Mutating a minibinder against a Synechococcales HEPN domain protein

The target is a HEPN domain-containing protein from Synechococcales, or possibly one domain of it: MLDPDLFDEATWGFHVQQATEKALKAWMSALERDYPRTHDLALLGQLIIDGGGDPTPFQSLENFTPFGARLRYDDEPEVLNLDRAAWNQLCADLLEQVASLIP

The starting design is a 90-residue minibinder: MKKKERLKIIKKLLKEIRDEIKEFRKEVKKEIKAIKKIIKKLKHHHHHHHHHKKIKDLEKILEKLQAAYRSLYKKEKLLDKIIDRFDKAA

Computed backbone of the complex, before any changes:
């Protein structure tokens, strides 16, 4: 019998991390700033602050950095006791924020 | 960097996000199909009251996966719309 999280946390976390990372990089580009090659979501958030953006509403998405920094948290993926629907919505809200920066 | 180059970078990143969401949605759909198959077998194989808790637990998982699928589909369509706006703006 399969676990209730049949779709494992590492795979879901990786997709959330990748989507968040790329959205933050698009935000950096909209601020006319270059971005580093990194999976560190907190670093990207700080760089947005430095560029005059306010990523505070999305700060909790930084919890997903481990899923991307190690390509697949190899040994023991951190189990997030999270409502996946809520986190998916926060990521969608970030995408709408980024879209709003473009006329 | 020039405005046109910056817009290309943003569009490329948005397309990559859309593709990742689409792949994720496909994985969720595979899980939905697997859970439905298990529920069907449990309901047809024996007395319902023998496995009511198992079936109920699996139906809760299925509801969560279906909600995730709908959420991912909405995000995919939102990104399609945003990307289309970039094509028209460029």
């Amino acid at each position: 019998m399969l676990d209730p999280d049949l779709f494992d946390e590492a795979t879901w976390g990786f997709h959330v991390q990748q989507a968040t990372e790329k959205a933050l990089k698009a935000w950096m580009s909209a601020l006319e700033r270059d971005y580093p090659r990194t999976h560190d979501l907190a670093l990207l958030g700080q760089l947005i602050i430095d560029g005059g953006g306010d990523p505070t509403p999305f700060q909790s998405l930084e919890n997903f950095t481990p899923f991307g920094a190690r390509l697949r948290y190899d040994d023991e993926p951190e189990v997030l006791n999270l409502d996946r629907a809520a986190w998916n919505q926060l990521c969608a809200d970030l995408l709408e924020q980024v879209a709003s920066l473009i006329p | 960097m020039k405005k046109k180059e910056r817009l290309k970078i943003i569009k490329k990143l948005l397309k990559e996000i859309r593709d990742e969401i689409k792949e994720f949605r496909k994985e969720v759909k595979k899980e939905i199909k697997a859970i439905k198959k298990i529920i069907k077998k449990l309901k047809h194989h024996h007395h319902h009251h023998h496995h009511h808790k198992k079936i109920k637990d699996l139906e809760k998982i299925l509801e969560k996966l279906q909600a995730a699928y709908r959420s991912l589909y909405k995000k995919e369509k939102l990104l399609d719309k945003i990307i289309d706006r970039f094509d028209k703006a460029a």

The site is mostly helical. The binder's first helix runs past target Trp12, His15, Lys22 and Ala26 and reaches the loop holding Glu32 and Tyr35. Its second helix lies along the target from Ala92 to Ile102. All structures and binding effects here come from computation rather than experiment. Each mutant is made from, and compared with, the incumbent, the best binder so far.

What happens on changing leucine 13 to tryptophan and phenylalanine 24 to glutamine?

Result: The pair is predicted to be very harmful. In the incumbent, Leu13 nestles among target Lys22, Lys25, Ala26 and Tyr35, while binder Phe24 meets target Phe7, Trp12 and His15. The mutant cannot be placed reliably. Crowding at 13 or loss of the ring at 24 could be responsible.

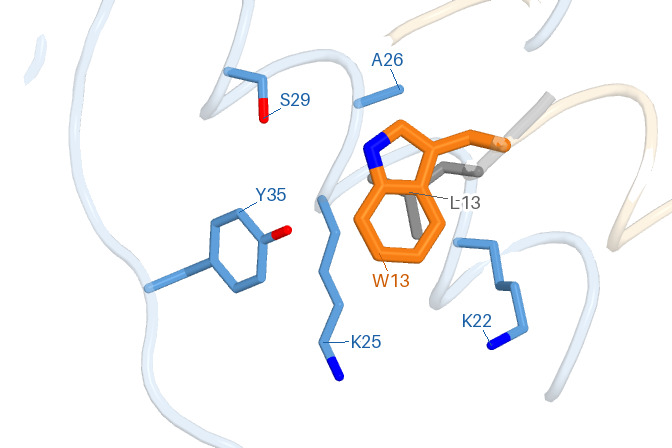
Leucine 13 to tryptophan near target Lys22, Ala26 and Tyr35, with the old side chain gray, the new one orange and target residues blue. Here and below, any dashes link polar atoms that lie close in one sampled model; some don't hold up in repeat predictions, and the text doesn't count them.

What does leucine 78 to valine do on the second helix?

Result: It is predicted to be harmless but no gain, so the incumbent stays. Leucine rests against target Glu96, which the shorter valine only grazes. That contact seems to matter little in this design.

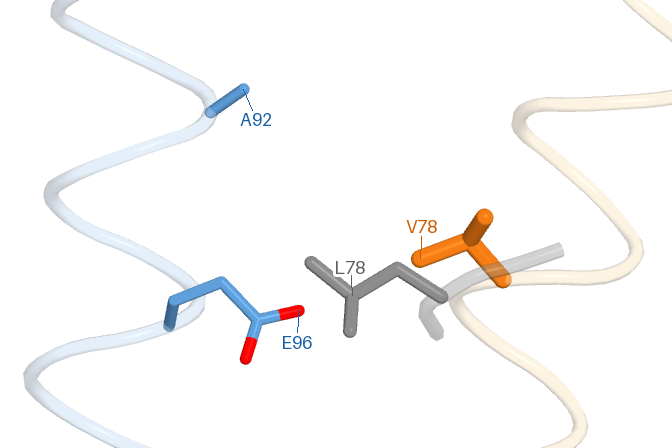
Leucine 78 to valine, beside target Ala92 and Glu96.

How about glutamate 16 to glutamine with phenylalanine 24 to tyrosine?

Result: Predicted binding is essentially unchanged, and neither mutation is kept. Gln16 still touches target Lys22 but, being uncharged, loses the salt bridge. Binder Tyr24 keeps a ring against target Trp12 and His15 while losing Phe7. The lost contacts appear dispensable, unless the mutations offset each other.

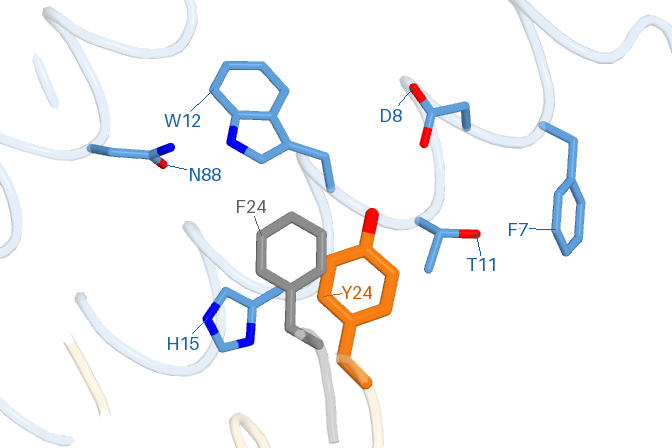
Phenylalanine 24 to tyrosine, with target Phe7, Trp12 and His15.

What follows from isoleucine 61 to valine?

Result: The mutation is computed to be harmless, without displacing the incumbent. Binder Ile61 touches target Pro4, whereas valine, one carbon smaller, finds no lasting partner. This contact near the target's N-terminus probably contributes little.

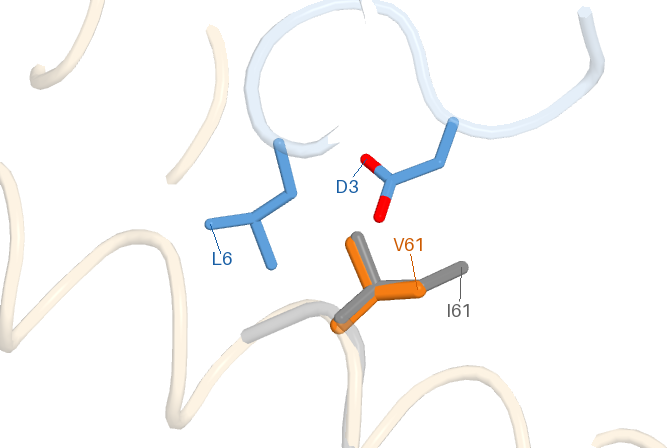
Isoleucine 61 to valine near target Asp3 and Leu6, with the old binder overlaid on the new pose.

What about leucine 13 to histidine with isoleucine 35 to phenylalanine?

Result: Together they are predicted to be harmful. A polar ring replaces the leucine beside target Ala26 and Tyr35, and a bulkier side chain replaces the isoleucine on target Leu6. No dependable binding arrangement emerges, and either mutation could be the poor fit.

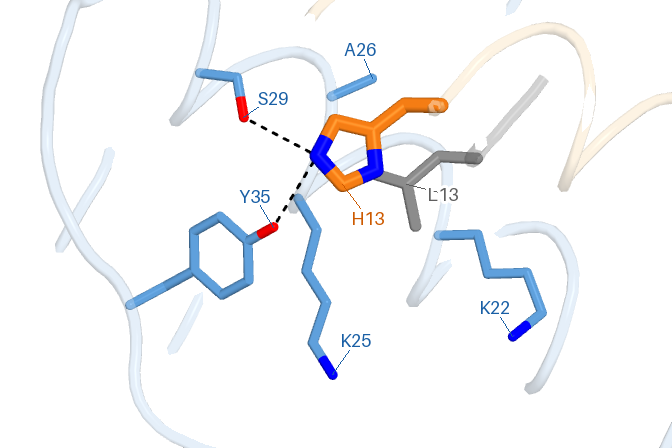
Leucine 13 to histidine, among target Lys22, Lys25, Ala26 and Tyr35.

How does leucine 79 to glutamate fare?

Result: A harmful effect is predicted. Binder Leu79 lies against target Leu95, and the mutant's position on the target is uncertain. A charged carboxylate is probably ill suited to this nonpolar contact.

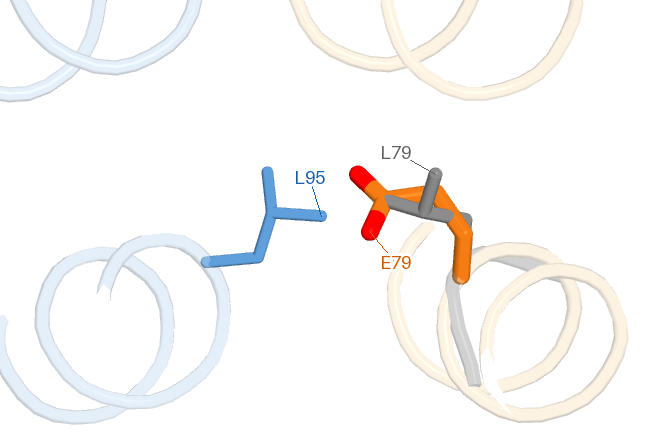
Leucine 79 to glutamate near target Leu95, with the mutant overlaid on the earlier design's pose.

What comes of arginine 85 to histidine, near the binder's C-terminus?

Result: It is predicted to be helpful, and this mutant becomes the incumbent. Arginine only brushes target Ala99, and histidine is similarly marginal at target Ile102 and Pro103, so local contacts do not explain the gain. Elsewhere, binder Ser71 now meets target Ala85 and binder Lys74 hydrogen-bonds to target Gln89, suggesting that the second helix settles differently.

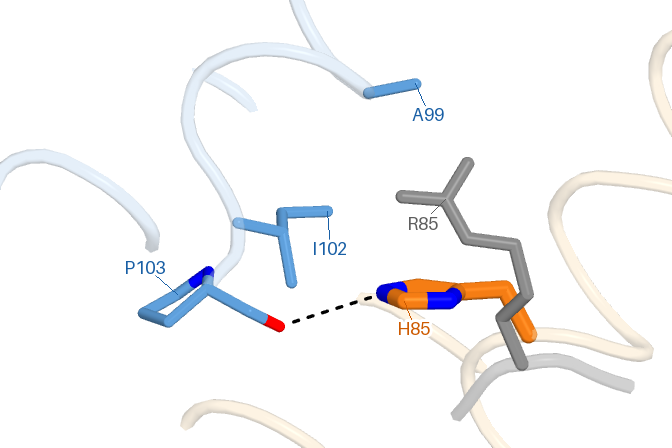
Arginine 85 to histidine, with target Ala99, Ile102 and Pro103.

What is the effect of leucine 79 to phenylalanine?

Result: The mutation is predicted to be very harmful. With an aromatic ring replacing the leucine that meets target Leu95, the binder has no convincing placement. Since glutamate also does poorly, this position seems to need leucine's size and shape as well as its nonpolar character.

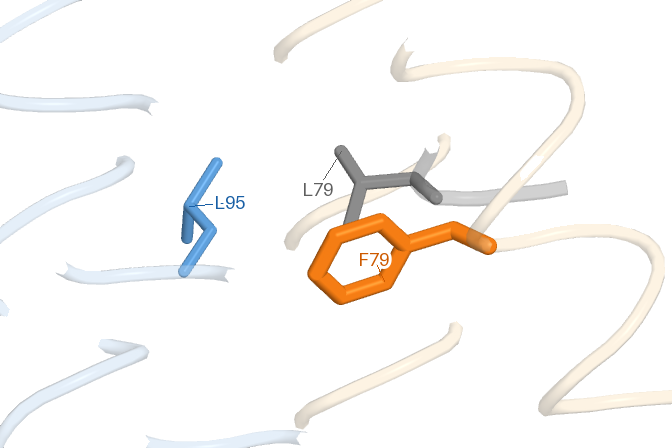
Leucine 79 to phenylalanine, beside target Leu95.

And arginine 6 to tyrosine, early in the first helix?

Result: This is modelled as helpful and is carried forward. Arginine touches target Glu32 and hydrogen-bonds to its backbone. Tyrosine does both, while also lying against target Ser29 and Arg33 and hydrogen-bonding to Asp34. A flat ring with a polar tip appears to suit this loop. Farther away, binder Ala68 and Leu72 gain contact with target Trp12.

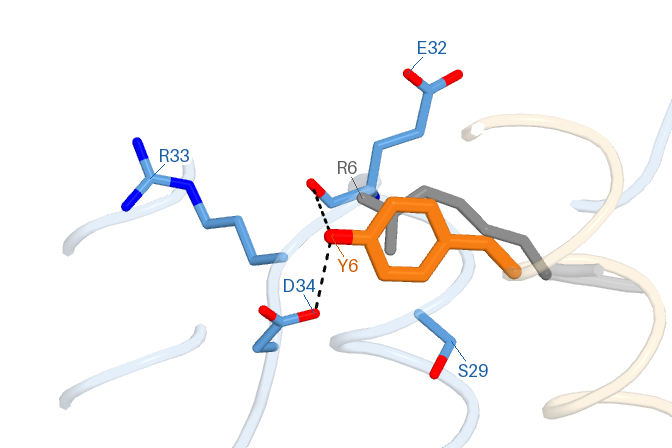
Arginine 6 to tyrosine, with target Ser29, Glu32, Arg33 and Asp34.

What happens with isoleucine 17 to tryptophan plus leucine 72 to tryptophan?

Result: The combination is predicted to be severely harmful. Binder Ile17 fits against target Ala19, Lys22 and Ala23, whereas its replacement meets His15 and Ala19. Binder position 72 moves from target Trp12 to Thr11 and His15. The whole binder sits differently, perhaps because one or both large rings cannot fit the old arrangement.

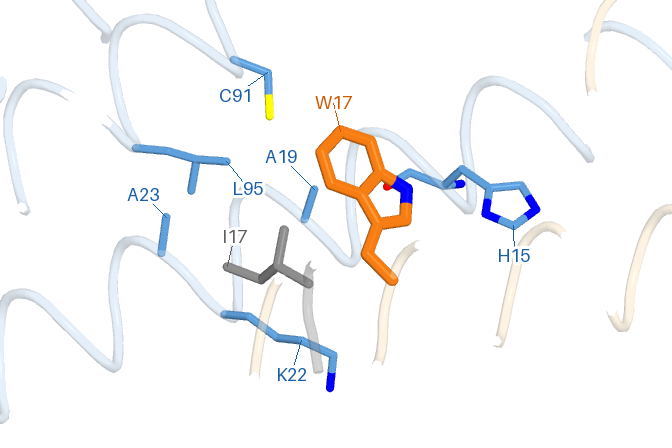
Isoleucine 17 to tryptophan, near target His15, Ala19, Lys22 and Ala23.

What does phenylalanine 24 to glutamine do alone?

Result: In this incumbent, it is predicted to be very harmful. The phenylalanine lies against target Trp12 and His15, and without it the binder cannot be positioned reliably. This design apparently depends on packing that a polar amide does not supply.

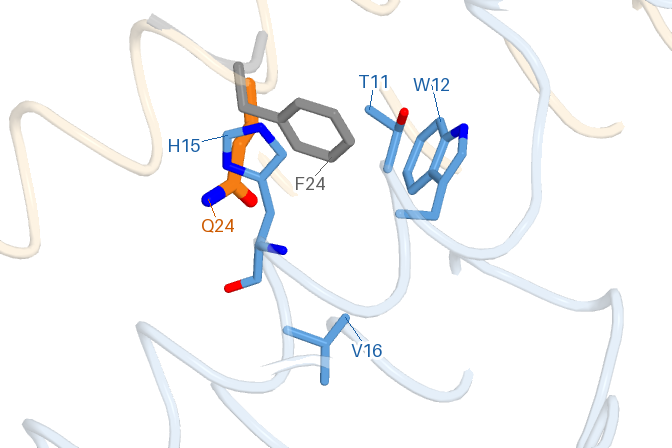
Phenylalanine 24 to glutamine near target Trp12 and His15, with the mutant overlaid on the earlier design's pose.

How does leucine 78 to valine fare now that the binder carries Tyr6 and His85?

Result: This time the prediction is harmful. Leucine here spans target Ala92 and Glu96, while valine reaches only Glu96. Binder Ala68 and Leu72 also lose target Trp12, and binder Lys75 loses its hydrogen bond to target Asn88. The longer side chain may now help seat the second helix, which would explain why a previously tolerated mutation has a cost.

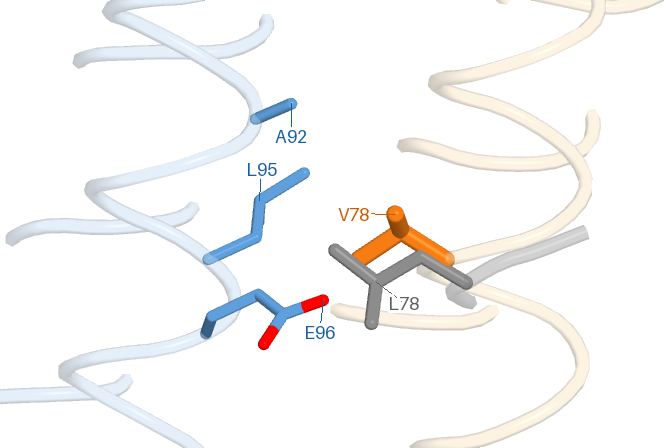
Leucine 78 to valine, with target Ala92, Leu95 and Glu96.

What about leucine 13 to glutamine with isoleucine 17 to tyrosine?

Result: These are computed to be very harmful. The original residues, a helical turn apart, cover target Ala19, Ala23, Ala26 and their neighbours. The mutant has no reliable bound position. Added polarity at 13 or bulk at 17 may spoil that close fit, but the effects cannot be separated.

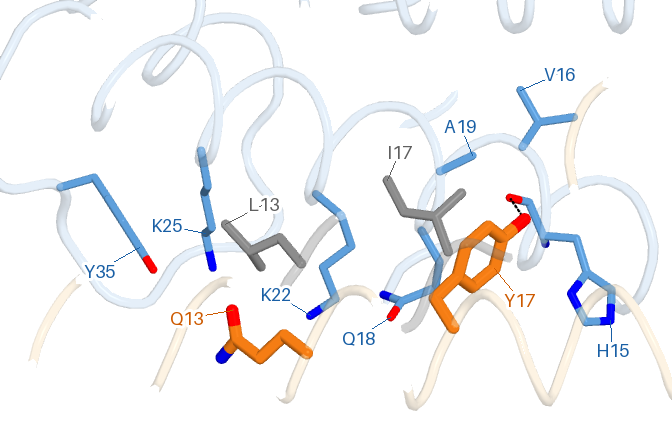
Leucine 13 to glutamine and isoleucine 17 to tyrosine, near target Ala19, Lys22, Lys25 and Tyr35.

What follows from glutamate 20 to aspartate with lysine 75 to methionine?

Result: The pair is predicted to be helpful, and both join the incumbent. The shorter Asp20 gives up packing against target Lys22 but keeps the salt bridge. Binder Lys75 hydrogen-bonds to target Asn88 and touches Ala92 and Leu95, whereas methionine lies against Asn88 and Cys91. An uncharged chain may suit this largely nonpolar patch, though neither mutation is tested alone.

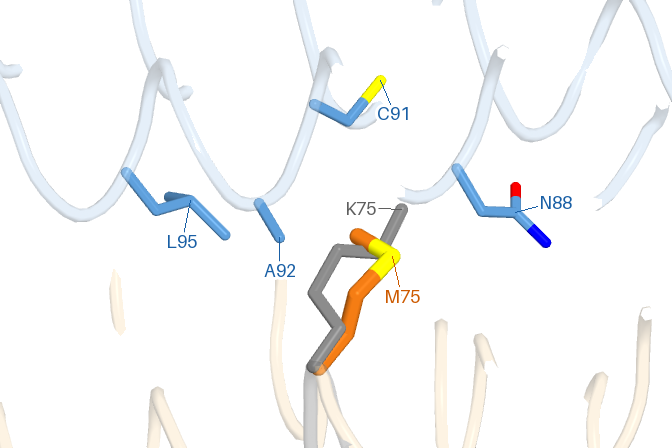
Lysine 75 to methionine, with target Asn88, Cys91, Ala92 and Leu95.

What does isoleucine 21 to threonine do together with phenylalanine 24 to glutamine?

Result: The predicted effect is helpful, and both are kept. Binder position 21 only skims target His15 before and after. Binder Gln24 retains target His15 but gives up Phe7, Thr11 and Trp12. Elsewhere, binder Glu31 gains a salt bridge to target Arg84, and binder Ile17 and Met75 reach target Leu95, with the methionine leaving Asn88. Gln24 alone is predicted to be very harmful in an earlier incumbent, so its acceptance here may depend on binder Thr21, Asp20 or Met75. The local contacts do not reveal which.

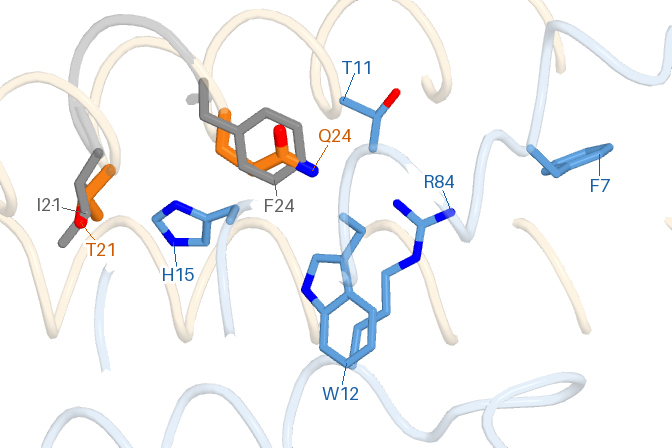
Isoleucine 21 to threonine and phenylalanine 24 to glutamine, with target Phe7, Trp12, His15 and Arg84.

How does glutamate 31 to tyrosine fare?

Result: It is predicted to be harmful, and the incumbent stays. Glutamate touches target Leu6 and pairs with Arg84, while tyrosine meets target Phe7 instead. Binder Ala68 also loses contact with target Arg84. The new ring contact apparently cannot make up for the lost charge pair.

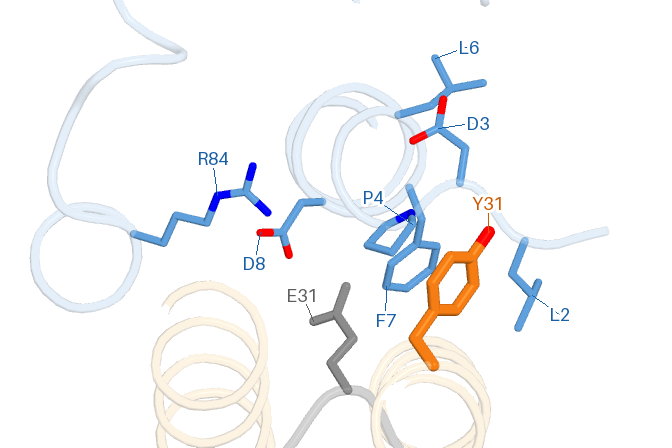
Glutamate 31 to tyrosine, near target Leu6, Phe7 and Arg84.

The best design overall carries arginine 6 to tyrosine, glutamate 20 to aspartate, isoleucine 21 to threonine, phenylalanine 24 to glutamine, lysine 75 to methionine and arginine 85 to histidine. It is predicted to be far better than the start, with a confidently modelled interface.

Its sequence is: MKKKEYLKIIKKLLKEIRDDTKEQRKEVKKEIKAIKKIIKKLKHHHHHHHHHKKIKDLEKILEKLQAAYRSLYKMEKLLDKIIDHFDKAA

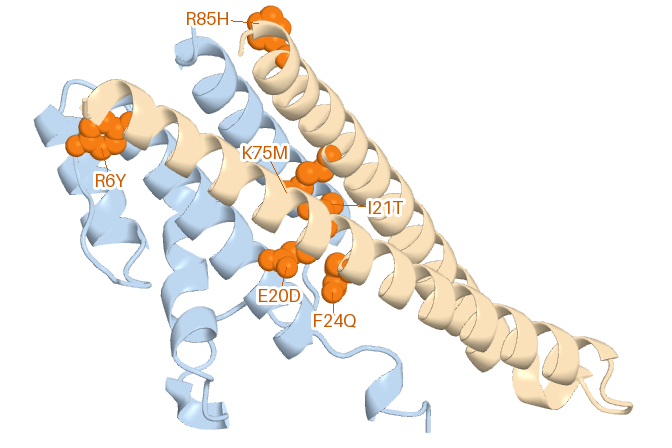
The final complex, with the target pale blue, the binder pale orange and side chains that differ from the start as orange spheres.

What does this target want from a binder? The predictions favor a core of medium-sized nonpolar side chains. Binder Ile10, Leu13 and Ile17 cover the target helix from Ala19 to Ala30, while binder Met75, Leu78, Leu79 and Ile82 cover the target from Cys91 to Ala99. Around that core, they favor tyrosine at binder position 6 for the target's Glu32 to Asp34 loop, an acid at 20 for target Lys22, and glutamate at 31 for target Arg84. Histidine at binder position 85 is also favored, perhaps indirectly.

In the binder, the predictions argue against glutamate or phenylalanine at 79, and against shortening Leu78 once it reaches target Ala92. They also disfavor bulky or polar replacements at 13 and large rings at 17, although these appear only in double mutants. Position 24 depends on its surroundings: an aromatic ring suits the earlier designs, and glutamine is favored only in the binder that also carries Asp20, Thr21 and Met75.